# Antibody variants against a DUF4164 family protein

The target is a DUF4164 family protein from Pseudomonadota.

Target sequence: MADGNDAQRELNEITGALDVLFTLRVEFATWLEEAQSEERKEELDNVFRHVAAMEEEFQRRREAIAKQLAGG

Starting antibody Fv, numbered sequentially along each chain: VH: QVQLVQSGAEVKKPGASVKLSCKASGFTFTGYYISWVRQAPGQGLEWMGEIDPKSGETNYAQKFQGRVTITADTSTSTAYMELSSLRSEDTAVYYCARHLLYKPDAVGDGPLVLIISWGQGTLVTVSS VL: DIQMTQSPSSLSASVGDKVTITCHASQGISDSLAWYQQKPGKAPKPLIYAASRLLSGVPSRFSGGGSGADYTLTISSLQPEDFATYYCQQSYYYPITFGQGTKVEIK

In silico complex, binder last:
């Protein structure tokens, strides 16, 4: 449906979003190293898992757009 | 606490095999790749390979292909590395480590890997 | 395999000095570079990823730069606790490879 310019723009936007999501994954994994209580550890690990799930979904969308651009 | 607790030191003869373990706790085991990195006495770091515990998929450095096997048991949150046909140059401290992996763009060869935490290391000595 | 060459192999510096360590890859690695600090008898710890991104909890005197095949780690004002060996690591091409290390000694 989208022309090549629209698909490329979406690919760029998703790539940017994935970069942010990875940065967040790193932050929460790093903070997990420093956590002192079980409650804090559970909070940080929970956020990490949600960020990872969003990242996985955006990776699927990026793959689909990249395939669309390659196949036309 | 995030911990990667490794099995104890090993002394082996040339030609033998060694299997090291790495017990993970304090994080979601399937949320990270597990790497094995070794360091010979007084030397630098050498990556041996990795496993994604979620899928069971592995990548090995070509240098170790055929001699190394990395596995993971998600029910016990434990990773293993087995190295066969040992020789004196395999004498090293072997680290397991958890790492994050990210592919920065849709094209390009490889990921960005950050090794975020490391086990205490296991000394394997190979001598006659 | 991508060769990672660090310079210098070792250095001595005084507290307060600016220290720069370079890392040269045998071909471009597109910022897929991390830096690690290892103190004697300890496992390495990460400092920087993606060439220039400082991990939380790492002192701001550490910074990373460079692009393509040539990267740097800078310590703007060396402290006694910075005595360690530093390694760069690329992951753009499998296998993941490390530089040979740079030992930083405090005078």
């Amino acid at each position: 449906m989208a022309d090549g310019n629209d698909a490329q723009r979406e690919l760029n936007e998703i790539t940017g979003a994935l970069d942010v999501l990875f940065t967040l994954r790193v932050e929460f994994a790093t903070w997990l190293e420093e956590a002192q209580s079980e409650e804090r550890k559970e909070e940080l690990d929970n956020v990490f898992r949600h960020v990872a799930a969003m990242e996985e979904e955006f990776q699927r969308r990026r793959e689909a757009i990249a395939k669309q651009l390659a196949g036309g | 606490q995030v911990q990667l607790v490794q099995s104890g030191a090993e002394v082996k003869k040339p030609g033998a095999s060694v299997k090291l373990s790495c017990k993970a706790s304090g994080f979601t085991f399937t949320g990270y790749y597990i790497s094995w990195v070794r360091q010979a006495p007084g030397q630098g770091l050498e990556w041996m390979g990795e496993i994604d515990p979620k899928s069971g998929e592995t990548n090995y450095a070509q240098k170790f292909q055929g001699r190394v096997t990395i596995t993971a048991d998600t029910s016990t949150s434990t990773a293993y590395m087995e190295l066969s046909s040992l020789r004196s140059e395999d004498t090293a401290v072997y680290y397991c480590a958890r790492h994050l992996l990210y592919k920065p763009d849709a094209v390009g060869d490889g990921p960005l890997v950050l090794i975020i935490s490391w086990g205490q290391g296991t000394l394997v000595t190979v001598s006659s | 395999d991508i060769q990672m060459t660090q310079s210098p192999s070792s250095l001595s510096a005084s507290v307060g000095d600016k220290v720069t360590i370079t890392c040269h890859a045998s071909q471009g690695i597109s910022d897929s570079l991390a830096w690690y600090q290892q103190k004697p008898g300890k496992a390495p710890k990460p400092l920087i990823y993606a060439a220039s991104r400082l991990l939380s909890g790492v002192p701001s005197r550490f910074s990373g730069g460079g692009s393509g095949a040539d990267y740097t780690l800078t310590i703007s004002s060396l402290q006694p606790e910075d005595f360690a060996t530093y390694y760069c690591q690329q992951s753009y091409y499998y296998p993941i490879t490390f530089g040979q290390g740079t030992k930083v000694e405090i005078k």

The structures and binding effects described here, however plausible, are computed predictions rather than measurements.

## CDR-H3 and the neighboring light chain

Q: VH Leu101 hydrogen-bonds through its backbone to target Arg25, VH Ser117 bonds to target Glu33, and VL Tyr49 rests on target Phe22 and Val26. What follows from Leu101 to Gln, Ser117 to Tyr and Tyr49 to Phe?

A: The modelled interface deteriorates, so the starting antibody remains the working design. Gln101 and Phe49 keep the old contacts, but Tyr117 only packs against target Glu33, and VH Arg98 loses its salt bridge to that residue. Leaving the carboxylate without these polar partners may be the cost.

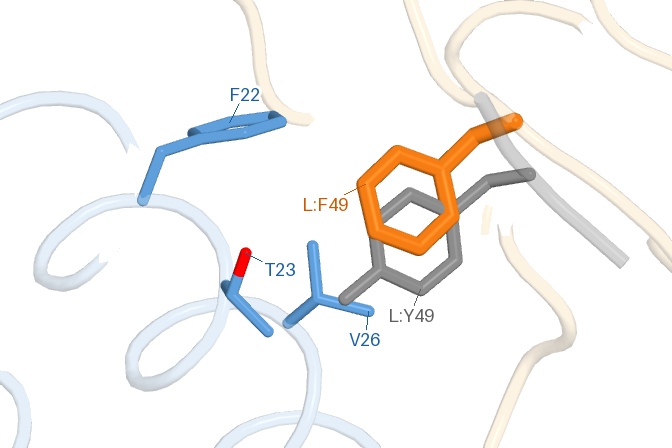
VL Tyr49 to Phe near target Phe22, Thr23 and Val26, with the old side chain gray, the new one orange and target residues blue. Throughout, dashed lines are the polar contacts of just the one model drawn; only those that persist from model to model count as bonds in the text.

Q: VH Leu100 sits among target Phe22, Arg25, Val26 and Phe48, while VL Ser56 hydrogen-bonds to target Trp31. What if Leu100 to Gly and Ser56 to Gly accompany VH Leu101 to Val?

A: This variant ranks far worse and is dropped. Its position on the target is too uncertain to read contacts from. Removing leucine from a largely hydrophobic patch is a plausible cause, though the three mutations cannot be separated.

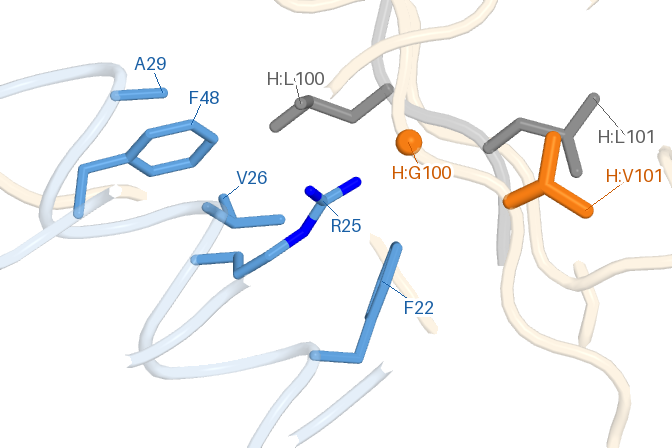
VH Leu100 to Gly and Leu101 to Val, with target Phe22, Arg25, Val26, Ala29 and Phe48.

Q: VH Lys103 makes a backbone hydrogen bond to target Arg62, and VL Leu55 grazes target Thr30. How do Lys103 to Gln and Leu55 to Lys fare?

A: The pair is predicted to be harmless but no real gain, and the working design stands. Gln103 keeps the backbone bond, which needs no particular side chain. Lys55 adds a hydrogen bond to target Thr30, perhaps worth little in competition with water.

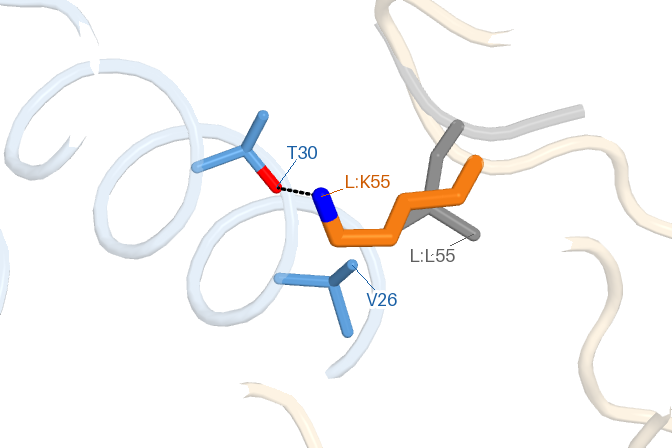
VL Leu55 to Lys beside target Val26 and Thr30.

## The middle of CDR-H3

Q: Near VH Lys103, VH Asp105 makes only light contact with target Arg62. What do Lys103 to His and Asp105 to Glu do?

A: The modelled interface improves, and this becomes the working design. His103 retains the backbone bond to target Arg62, and Glu105 adds another. VH Tyr102 shifts its hydrogen bond from the backbone of target Asp19 to the side chain. The loop may sit better, and removing a positive charge near an arginine may help, although glutamine at 103 brought no net gain.

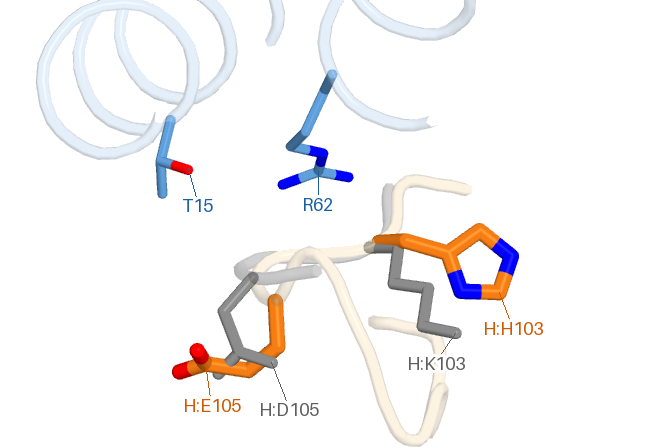
VH Lys103 to His and Asp105 to Glu, with target Thr15 and Arg62.

Q: VH Tyr102 bonds to target Asp19 and packs against it and Phe22. VH Leu112 also meets target Phe22, and VH Glu105 has its backbone bond to target Arg62. What comes of Tyr102 to Met, Glu105 to Trp and Leu112 to Tyr?

A: The result is far inferior by the score and is set aside. Trp105 keeps the backbone bond and reaches target Thr15 and Asp19. Met102 and Tyr112 still touch target Phe22, but the bond from 102 to Asp19 disappears, as does VH Ala106's packing on target Arg62. The added bulk probably makes a poor substitute for those contacts.

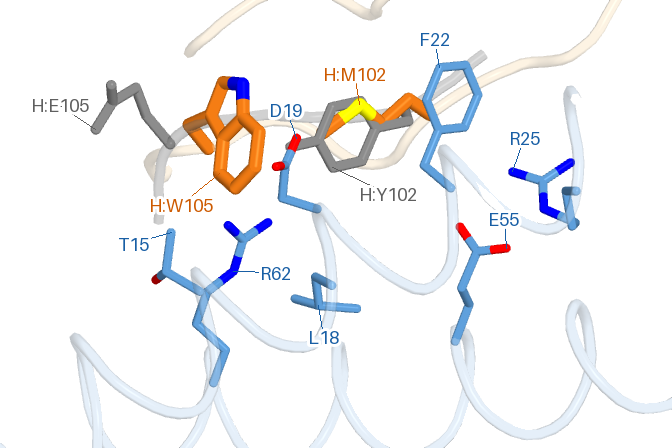
VH Tyr102 to Met and Glu105 to Trp, with target Thr15, Asp19, Phe22 and Arg62 among the residues shown.

Q: VH His103 and Pro104 both make backbone bonds to target Arg62. What is the effect of His103 to Gln with Pro104 to Tyr?

A: They are predicted to be harmful, and neither is kept. Gln103 holds its bond, whereas Tyr104 only brushes the arginine. Since glutamine was tolerated earlier, suspicion falls on losing proline, whose ring may hold the backbone in position.

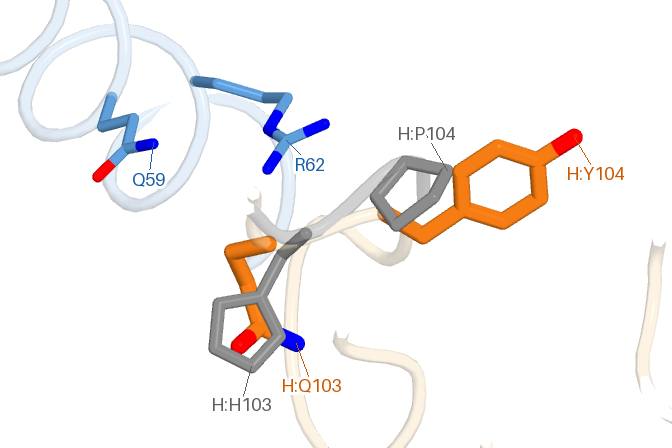
VH His103 to Gln and Pro104 to Tyr near target Gln59 and Arg62.

## CDR-H1, CDR-H3 and the VL framework

Q: VH Gly26 in CDR-H1 grazes target Leu32, and the framework residue VL Tyr49 covers target Phe22 and Val26. How does Gly26 to Tyr with Tyr49 to Val turn out?

A: The modelled interface deteriorates sharply, leaving the working design unchanged. Tyr26 bonds to target Glu38 and packs against it and Lys41, but VH Thr28 loses a hydrogen bond to target Asp45. Val49 makes no lasting contact, probably being too short to reach the hydrophobic patch.

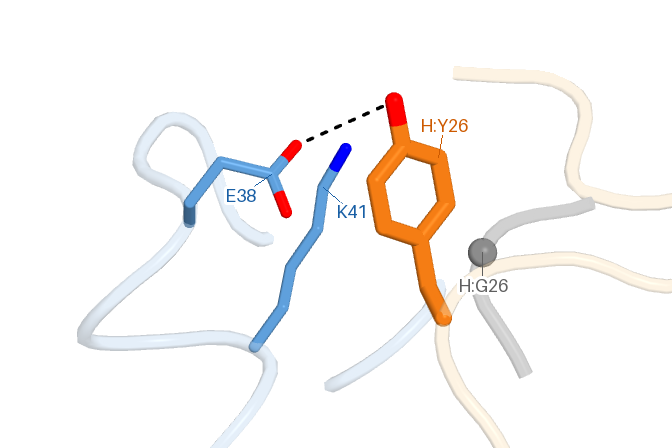
VH Gly26 to Tyr beside target Glu38 and Lys41.

Q: At the base of CDR-H3, VH Ile116 lightly touches target Ala29 and Thr30, and VH Ser117 bonds to target Glu33. What about Ile116 to Val and Ser117 to Arg?

A: The variant ranks about level and is not adopted. Val116 loses steady contact. Arg117 forms a salt bridge with target Glu33 while VH Arg98 gives up its own, so one arginine seems simply to replace another.

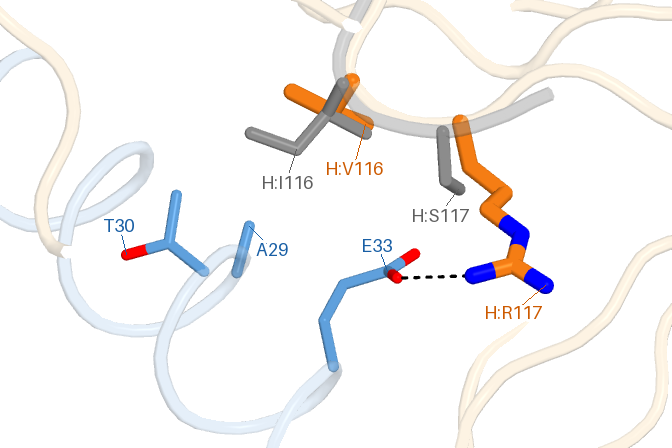
VH Ile116 to Val and Ser117 to Arg, with target Ala29, Thr30 and Glu33.

Q: VH Tyr102 engages target Asp19 and Phe22, and VH Pro104 has a backbone bond to target Arg62. Where do Tyr102 to Phe and Pro104 to Asp lead?

A: They rank far worse and are discarded. Phe102 packs on target Leu18, Phe22 and Glu55 but has no hydroxyl for Asp19. Asp104 gains a salt bridge to target Arg62, yet the backbone bonds from both 104 and VH His103 vanish. Those hydrogen bonds may matter more than the new charge pair.

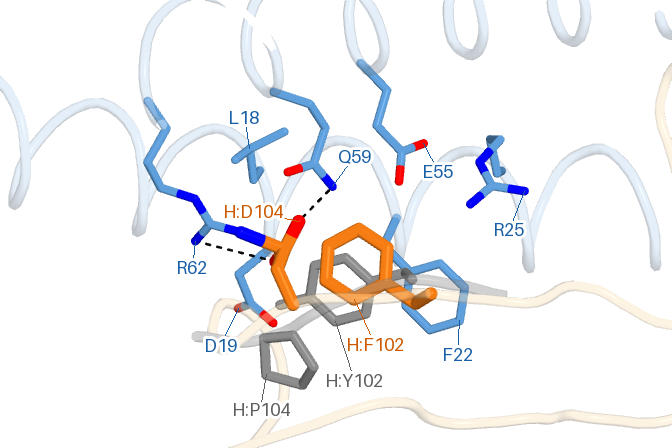
VH Tyr102 to Phe and Pro104 to Asp, with target residues including Leu18, Asp19, Phe22, Glu55 and Arg62.

Q: VH Gly31 skims target Phe48, VH Leu101 bonds through its backbone to target Arg25, and VL Tyr49 lies on target Phe22 and Val26. What happens with Gly31 to Glu, Leu101 to Phe and Tyr49 to Gln?

A: The combination is predicted to be very harmful, so the working design stays. Glu31 packs on target Phe48 and Arg49, and Phe101 keeps the backbone bond. Gln49 makes only faint contact, while VH Tyr102 lets go of target Asp19 and VH Ala106 of target Arg62. Losing the aromatic ring at VL 49 is again a likely contributor.

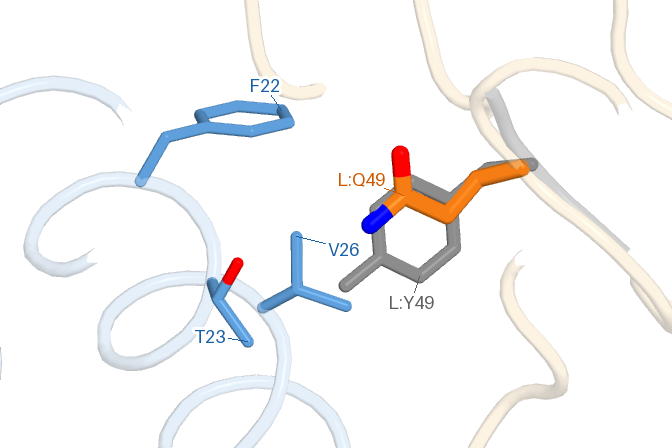
VL Tyr49 to Gln near target Phe22, Thr23 and Val26.

## The heavy-chain loops and CDR-L2

Q: VH Gly26 and Val107 graze target Leu32 and Ala66 respectively, and VH Glu105 has a backbone bond to target Arg62. What results from Gly26 to Asp, Glu105 to Asp and Val107 to Tyr?

A: This variant is superior by the score and becomes the working design. Asp26 forms a salt bridge with target Lys41, despite the like charge of target Glu38 nearby. Tyr107 packs on target Leu11 and Ala66. The restored Asp105 only brushes target Thr15 and Arg62, so the gain probably comes from the salt bridge, the wider hydrophobic contact or both.

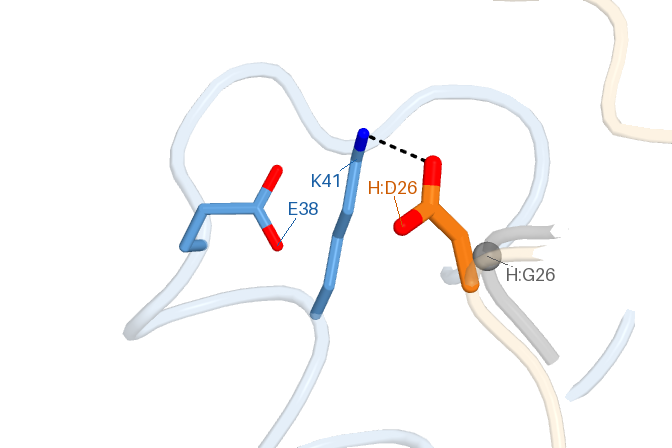
VH Gly26 to Asp beside target Glu38 and Lys41.

Q: VH Lys54 in CDR-H2 forms a salt bridge with target Glu56. VH Tyr102 packs on target Leu18, Asp19 and Phe22 and bonds to Asp19. How do Lys54 to Tyr and Tyr102 to Arg compare?

A: The modelled interface deteriorates, and both are left behind. Arg102 pairs with target Asp19 and still touches Phe22, but no longer Leu18. Tyr54 has no stable contact, and VH Thr28 loses its bonds to target Asp45 and Arg49. One new salt bridge apparently cannot cover these losses.

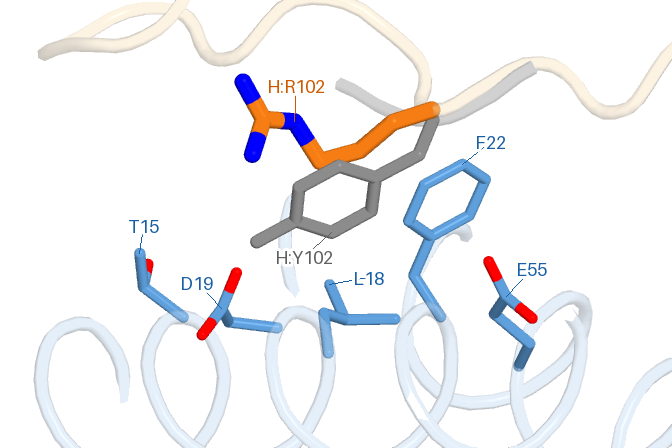
VH Tyr102 to Arg, with target Thr15, Leu18, Asp19, Phe22 and Glu55.

Q: VH His103 has its backbone bond to target Arg62, VH Ser117 bonds to target Glu33, and VL Ser56 touches target Thr30 and bonds to Trp31. What do His103 to Asp, Ser117 to Tyr and Ser56 to Leu bring?

A: The variant is far inferior by the score and goes no further. Asp103 only grazes target Gln59 and Arg62. Tyr117 bonds to the backbone of target Ala29 and merely packs on Glu33, while Leu56 packs on target Glu27 and Trp31. All three original hydrogen bonds are gone, and VH Thr28 loses target Arg49, so the damage may be shared.

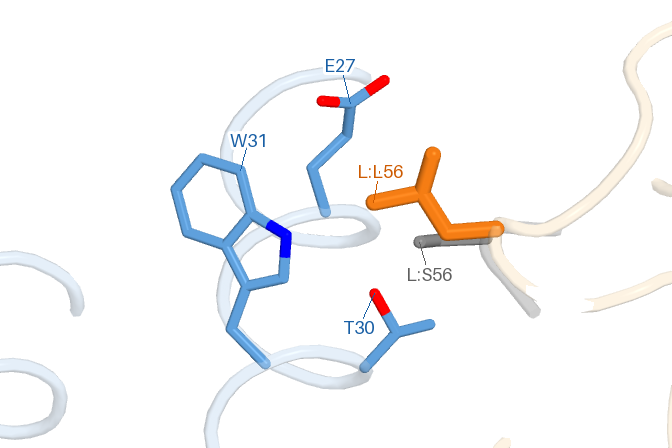
VL Ser56 to Leu near target Glu27, Thr30 and Trp31.

Q: VH Asp26 pairs with target Lys41, VH Gly31 skims target Arg25 and Phe48, and VH Tyr102 contacts target Leu18, Asp19 and Phe22. What is predicted for Asp26 to Ala, Gly31 to Asp and Tyr102 to Asp?

A: They rank worse, and the working design is retained. Ala26 gives up the salt bridge. Asp31 packs on target Phe48 but lies near target Asp45, while Asp102 touches target Phe22 and lies near Asp19 and Glu55. Repulsion between carboxylates plausibly adds to the loss.

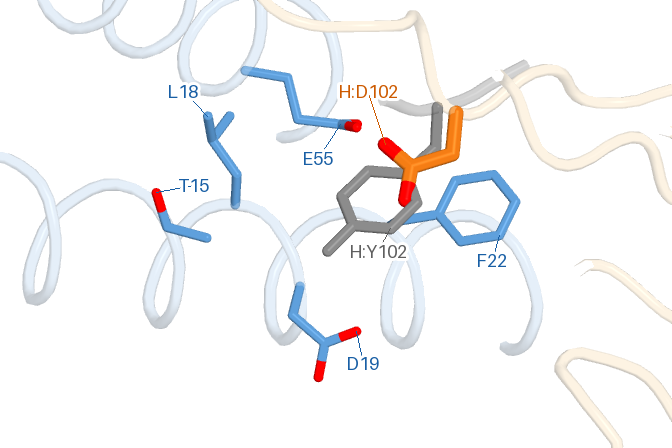
VH Tyr102 to Asp, with target Thr15, Leu18, Asp19, Phe22 and Glu55.

Q: VH Gly31 only skirts target Arg25 and Phe48, and VH Pro111 has no consistent target contact. What of Gly31 to Val and Pro111 to Ser?

A: The pair is predicted to be helpful and is carried forward. Val31 packs on target Phe48 and Arg49 without placing a charge near Asp45, a likely source of the gain. VH Ile116 now packs on target Ala29, while VH Leu100 loses its contact with target Arg25. Ser111 makes no steady contact, though it could act through loop shape.

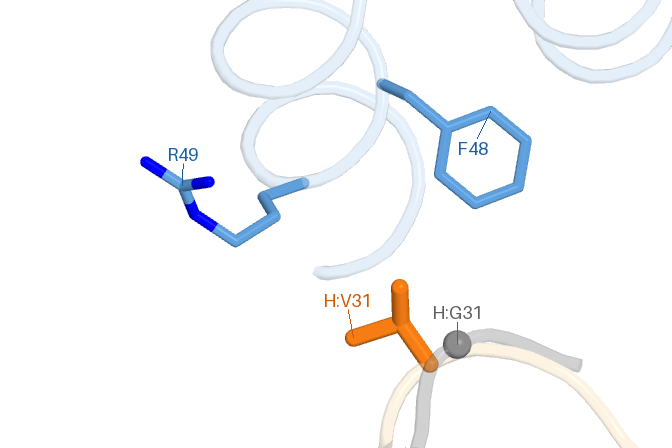
VH Gly31 to Val beside target Phe48 and Arg49.

## The interface as a whole

That variant is the best overall, ranking far better than the start with a confidently predicted interface. Its mutations, all in VH, are Gly26 to Asp, Gly31 to Val, Lys103 to His, Val107 to Tyr and Pro111 to Ser.

Final design: VH: QVQLVQSGAEVKKPGASVKLSCKASDFTFTVYYISWVRQAPGQGLEWMGEIDPKSGETNYAQKFQGRVTITADTSTSTAYMELSSLRSEDTAVYYCARHLLYHPDAYGDGSLVLIISWGQGTLVTVSS VL: DIQMTQSPSSLSASVGDKVTITCHASQGISDSLAWYQQKPGKAPKPLIYAASRLLSGVPSRFSGGGSGADYTLTISSLQPEDFATYYCQQSYYYPITFGQGTKVEIK

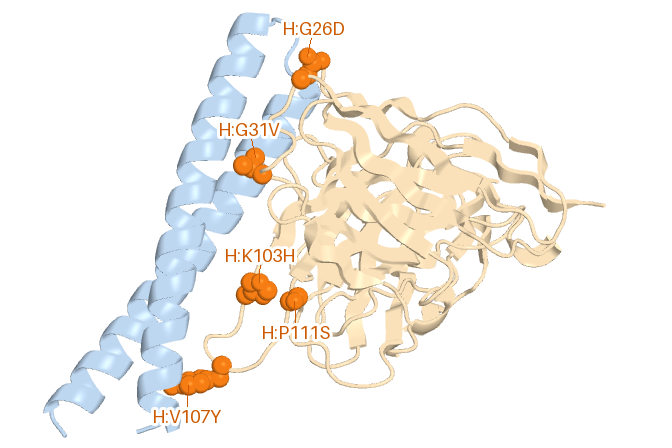
The final complex, with the target pale blue, the binder pale orange and side chains that differ from the start as orange spheres.

Because mutations came in groups, preferences at single positions are inferences. The predictions favor hydrophobic cover for target Phe22, Val26 and Phe48, supplied by VH Tyr32, Leu100, Leu112 and Leu114 and VL Tyr49. They favor tyrosine at VH 102, with a ring for target Leu18 and Phe22 and a hydroxyl for Asp19. Around this core, they favor a small nonpolar side chain at VH 31 and an aromatic at VH 107, reaching target Leu11 and Ala66.

The favored polar contacts pair VH Asp26 with target Lys41, VH Thr28 with target Asp45 and Arg49, VH Lys54 with target Glu56, VH Arg98 and Ser117 with target Glu33, and VL Arg53 with target Asp19. Target Arg25 and Arg62 take backbone bonds from CDR-H3, with His103 and Pro104 the preferred pair near Arg62.

The predictions argue against stripping the side chain from VH 100, replacing VH Tyr102 or VL Tyr49, putting an acid at VH 31, and trading established hydrogen bonds for bulk.